An isoleucine on one strand of the target, a MoaD/ThiS family protein, lies against the CDR2 loop of the starting nanobody, in a site formed by neighbouring strands and the C-terminal tail. All structures and binding effects described here are computed, not measured.

Target sequence: MPEQAVAPHPNPLPMLERGTGKGNGSPMAHVTLIGNLRQFTGGVTELDIEAANVRQLFVRLGEKHPALAPHLEKGLAVAIDGQIYQDALLQQIGSDSEVHILPQIAGG

Starting nanobody: QVQLQESGGGLVQAGGSLRLSCVASGRISYDQLMVWFRQAPGKERKFVAAIAGETTLSAESVKGRFTISRDNAKNTVHLQMNSLKPEDTAVYYCHSVRSRPSEDYWGKGTQVTVSS

Numbering is sequential along each chain and follows no antibody scheme. Substitutions are always in the binder, and each candidate is built from and compared with the best design so far.

The first candidate carries R100M and S102T in CDR3. Arg100 lies against target His30 and forms salt bridges with Glu46 and Asp48, while Ser102 hydrogen-bonds to Glu46. Provided both substitutions are present, the binder's hold is predicted to loosen sharply. No reliable complex emerges, possibly because methionine cannot pair with the acidic residues.

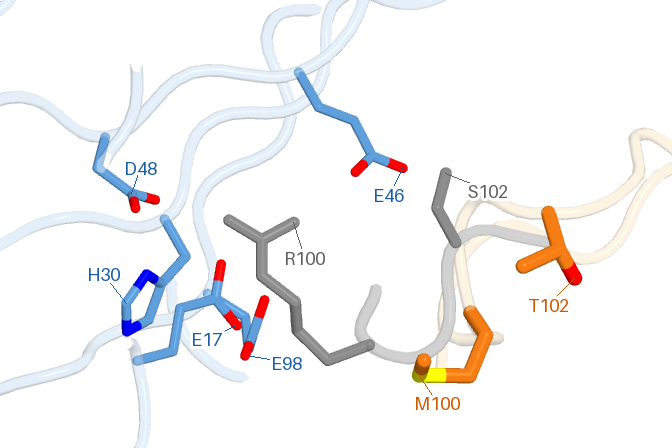
R100M and S102T overlaid on the earlier pose near target His30, Glu46 and Asp48, with old side chains gray, new ones orange and target residues blue. The close-ups each come from a single predicted structure, whose polar contacts are dashed; some don't hold up in repeat predictions, and the text doesn't count them.

T55M, S58W and V97W come next. Thr55 rests on target Ile84 and hydrogen-bonds to its backbone, Ser58 grazes Ile105, and Val97 contacts Ile34 and His100. In terms of predicted binding, this is a long step backward. The binder's placement is uncertain; added bulk and a missing hydroxyl at position 55 are both plausible causes.

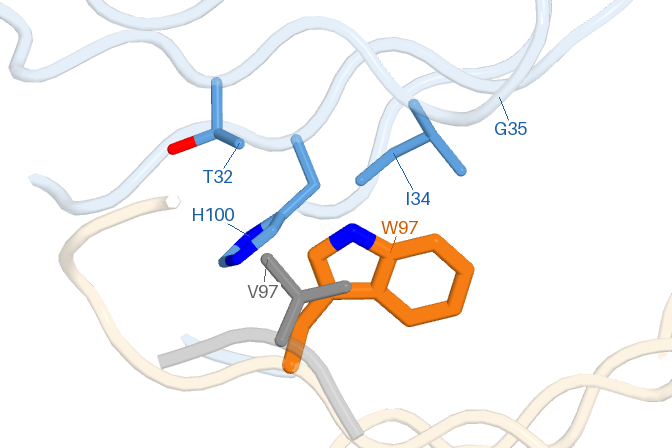
V97W with target Thr32, Ile34 and His100.

R100D alone replaces the arginine that pairs with target Glu46 and Asp48. The computed outcome is a large loss of binding. No dependable pose is found, and a negative charge facing these carboxylates is probably repelled.

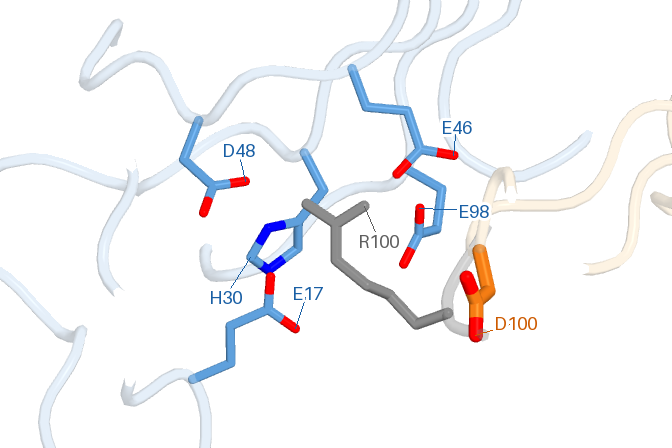
R100D overlaid on the earlier pose near target His30, Glu46 and Asp48.

T55L and A59L replace the threonine bonded to target Ile84 and an alanine that brushes Ile105. The predicted outcome for binding is a steep decline. The complex is again unresolved. Leucine cannot make the side-chain hydrogen bond of Thr55, although its effect is not isolated.

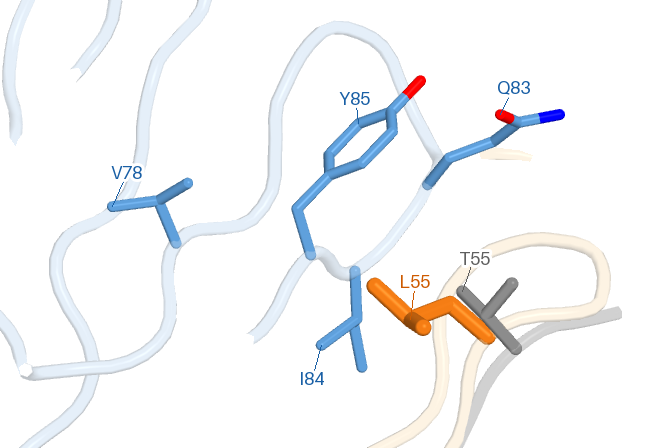
T55L overlaid on the earlier pose near target Gln83, Ile84 and Tyr85.

T55S and S58R alter the same threonine and the serine at the edge of target Ile105. Under these substitutions, the modelled interface becomes stronger, and both are carried forward. Ser55 keeps the bond to Ile84, while Arg58 only skims Ile105. Elsewhere, binder Arg38 and Ala59 reach target Gly108, and binder Ser99 adds a backbone hydrogen bond to Glu98. A small settling of the interface may explain the gain.

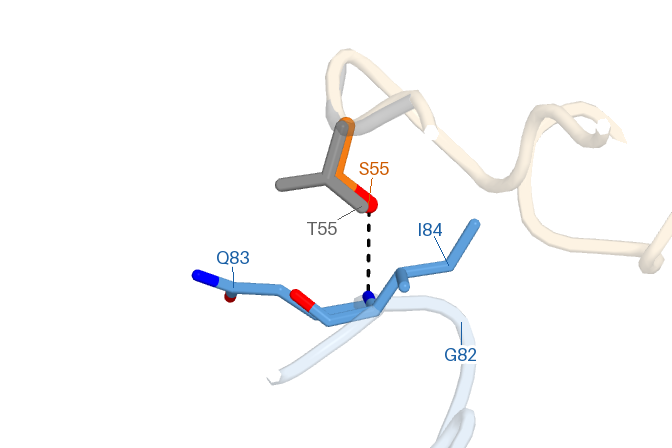
T55S with target Gly82, Gln83 and Ile84.

S55A, L57V and A59N follow. Ser55 bonds to target Ile84, Leu57 nestles among Ala77, Ile84, Gln86, Leu102 and Ile105, and Ala59 meets Gly108. With these introduced, predicted affinity falls sharply. No credible pose remains, perhaps because a hydrogen bond and hydrophobic packing are removed together.

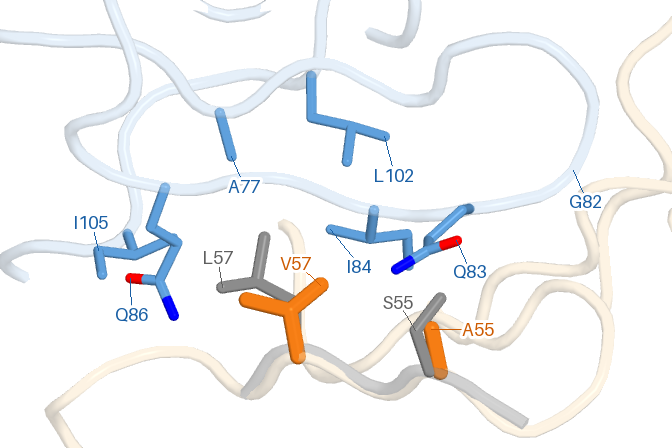
L57V and S55A overlaid on the earlier pose near target Ala77, Ile84, Leu102 and Ile105.

S102R replaces the serine hydrogen-bonded to target Glu46. The binder's hold is predicted to tighten, and the substitution is kept. Arg102 lies along Glu46 and forms a salt bridge with it, which apparently outweighs the loss of contacts with target Gly108.

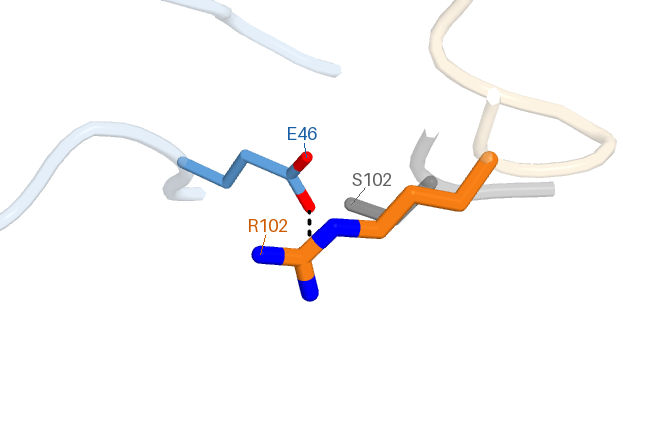
S102R with target Glu46.

D31T, A52T and A59L are combined. Asp31 in CDR1 touches target Gly82, Ala52 touches Gly82 and Ile84, and Ala59 now only brushes Ile105. In terms of computed binding, the candidate is an improvement and becomes the best design so far. Thr31 adds contact with target Asp81, Thr52 adds Gln83, and Leu59 rests on Ile105, although binder Gly53 loses its backbone bond to Gly82. Fuller packing and removal of a negative charge near Asp81 may both help. Leucine is thus tolerated at position 59, which points to T55L in the earlier pairing.

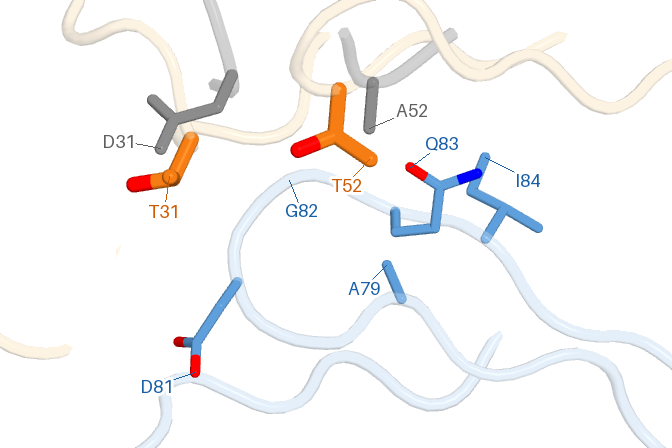
A52T and D31T with target Asp81, Gly82, Gln83 and Ile84.

The next candidate carries L33V, L59T and R100Y. Leu33 contacts target Ile34, His100 and Leu102, Leu59 covers Ile105, and Arg100 now hydrogen-bonds to His30 and Glu98. The predicted outcome is a loss of binding. Val33 falls short of Leu102, Thr59 trades Ile105 for a hydrogen bond to Gln104, and Tyr100 scarcely reaches Glu98. Contacts gained elsewhere evidently do not compensate.

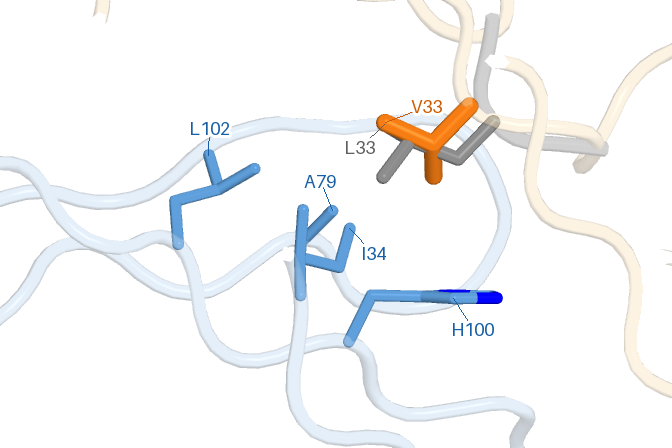
L33V with target Ile34, Ala79, His100 and Leu102.

T56N, L57F and V97M replace a threonine grazing target Ile84, the leucine between Ile84 and Ile105, and the valine on Thr32, Ile34 and His100. Modelled binding declines severely. Asn56 remains peripheral, Phe57 loses Ile105, and Met97 loses Ile34. Binder Phe47 and Glu60 also give up packing and a backbone bond, respectively, with Ile105, suggesting that the larger side chains displace the target's tail.

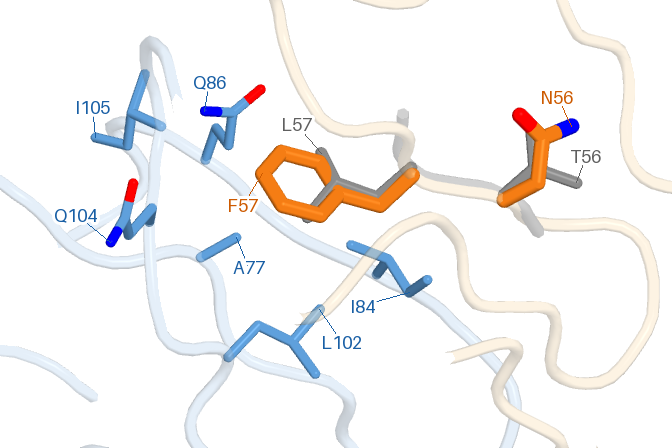
L57F and T56N with target Ile84, Leu102 and Ile105.

T52Q, R58M and S99N alter the threonine on target residues Gly82 to Ile84, the arginine skimming Ile105, and the serine bonded to Glu98. Under these substitutions, the predicted interface becomes much weaker. The binder shifts: Gln52 lands on Ile105, Met58 has no stable partner, and Asn99 grazes Gln86. The longer side chains at 52 and 99 may not fit the original arrangement.

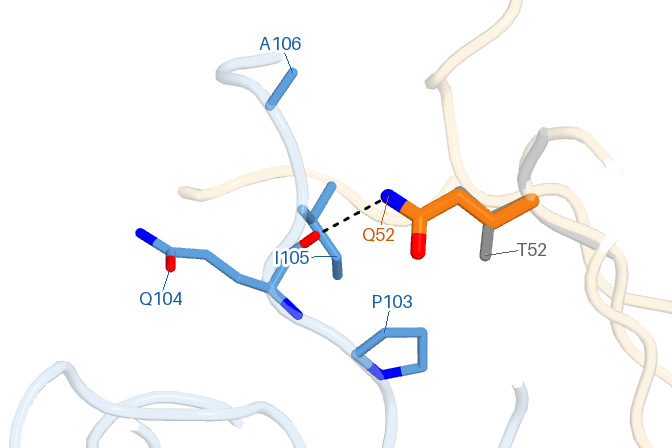
T52Q with target Pro103, Gln104 and Ile105, the old binder overlaid on the new pose.

S55V, V97W and R100Y change the residues that meet target Ile84, Ile34 and His30, respectively. With them introduced, computed affinity drops steeply. No trustworthy pose is obtained. Lost hydrogen bonds and crowding by tryptophan are possible reasons, but cannot be separated.

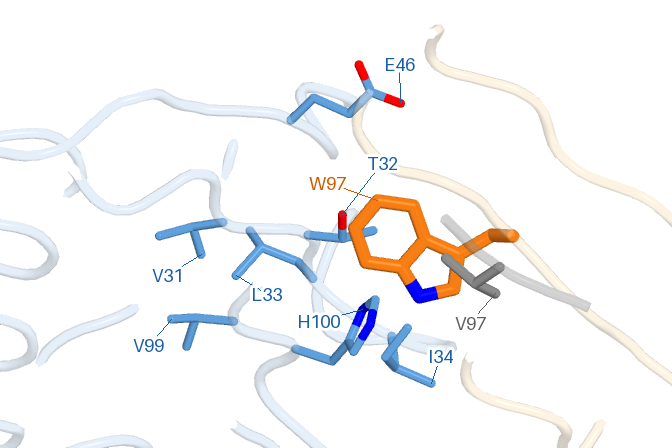
V97W overlaid on the earlier pose near target Thr32, Ile34 and His100.

L57V, R58Y and L59A replace consecutive CDR2 residues that all border target Ile105, with Leu57 also spanning Ala77, Ile84, Gln86 and Leu102. The binder's hold is expected to loosen. Val57 retains only Ile84, Tyr58 stays marginal, and Ala59 contacts Gly108 instead of Ile105. The shorter side chains probably leave the hydrophobic patch underfilled.

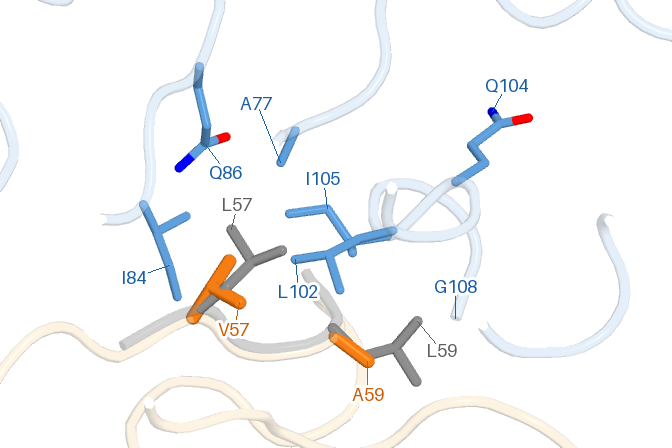
L57V and L59A with target Ile84, Leu102, Ile105 and Gly108.

T31N, T52L and L59A affect the threonines around target Gly82 and the leucine on Ile105. In terms of predicted binding, this is a major step backward. Leu52 extends to Ala79, but Asn31 and Ala59 make only glancing contact, and binder Leu33 loses target Leu102. Leucine at 52 may hold the neighbouring residues away from the target.

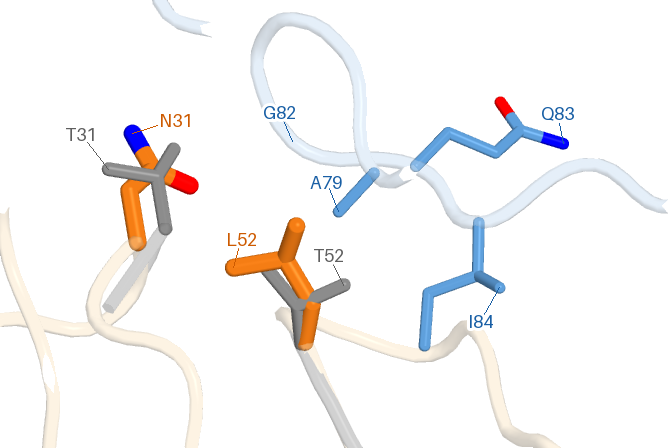
T52L and T31N with target Ala79, Gly82 and Ile84, the old binder overlaid on the new pose.

T52F and L57F replace the threonine and leucine that flank target Ile84. The modelled outcome is a large loss of binding. Phe52 spreads as far as Ala79 and His100, but binder Thr31 and Leu33 lose contacts, and Phe57 again misses Ile105. The rings appear to gain surface at their neighbours' expense.

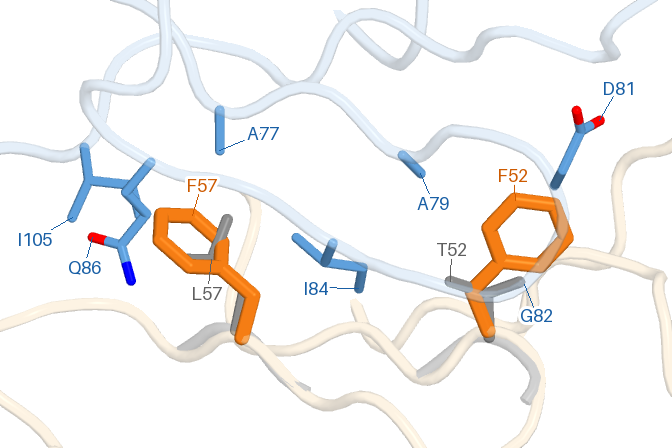
T52F and L57F with target Ala79, Gly82, Ile84 and Ile105.

T52R and R58Y alter the threonine beside target Gly82 and the arginine near Ile105. The predicted outcome for binding is a sharp decline. Arg52 hydrogen-bonds to target His100 and Tyr58 hardly engages, while binder Thr31 leaves Asp81 and Gly82. This again suggests limited room at position 52.

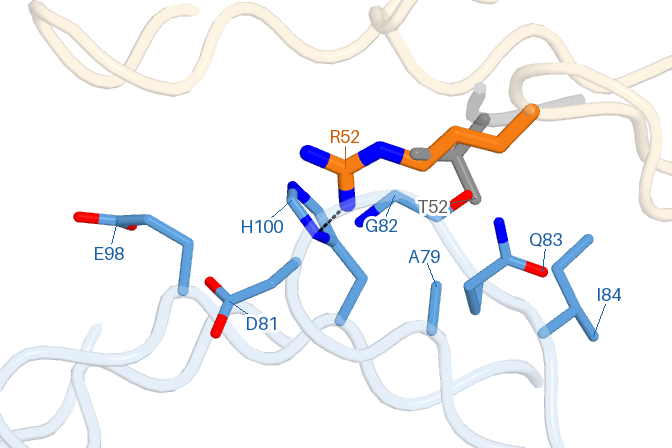
T52R with target Gly82, Ile84 and His100.

T31I, T52S and L59Y replace the residues on target Asp81, Gln83 and Ile105, respectively. Under these substitutions, the computed interface becomes weaker. Ile31 keeps the same partners, Ser52 loses Gln83, and Tyr59 adds Ala106 and a hydrogen bond to the Gly107 backbone. The contacts do not clearly explain the decline.

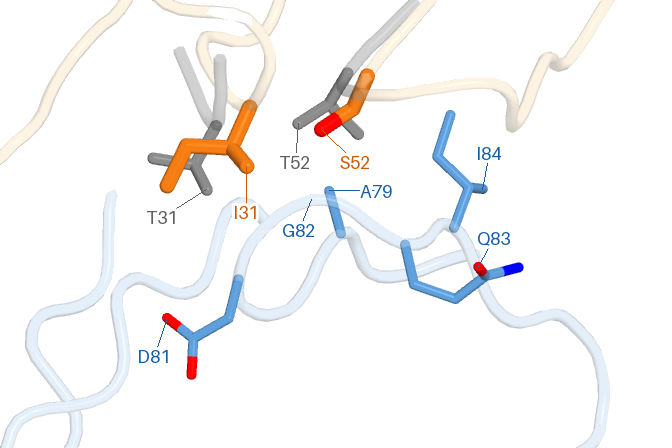
T52S and T31I with target Asp81, Gly82, Gln83 and Ile84.

The best design overall carries D31T, A52T, T55S, S58R, A59L and S102R. It has a confidently modelled interface and is predicted to bind far better than the starting nanobody.

Final nanobody: QVQLQESGGGLVQAGGSLRLSCVASGRISYTQLMVWFRQAPGKERKFVAAITGESTLRLESVKGRFTISRDNAKNTVHLQMNSLKPEDTAVYYCHSVRSRPREDYWGKGTQVTVSS

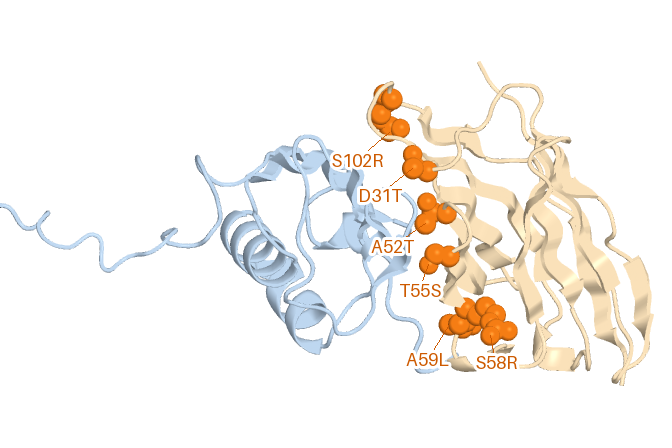
The final complex, with the target pale blue, the binder pale orange and side chains that differ from the start as orange spheres.

The predictions favor medium-sized aliphatic side chains on this target's hydrophobic surface: binder Leu33 and Val97 against target Ile34 and His100, Leu57 between Ile84 and Ile105, and Leu59 on Ile105. Framework residues Phe47 and Glu60 also hold the target's tail. Around target Asp81 to Ile84, compact polar residues are preferred, with threonine at binder positions 31 and 52 and serine at 55 bonding to the backbone. In CDR3, the models favor Ser99 against target Glu98, and arginines at 100 and 102 facing His30 and the acidic surface around Glu46.

The predictions argue against an acidic residue at binder position 100, bulky residues at 52 or 97, loss of the hydroxyl at 55, and shorter or aromatic replacements for Leu57. Only the effects of R100D and S102R are isolated, so the other preferences are inferred from combined substitutions.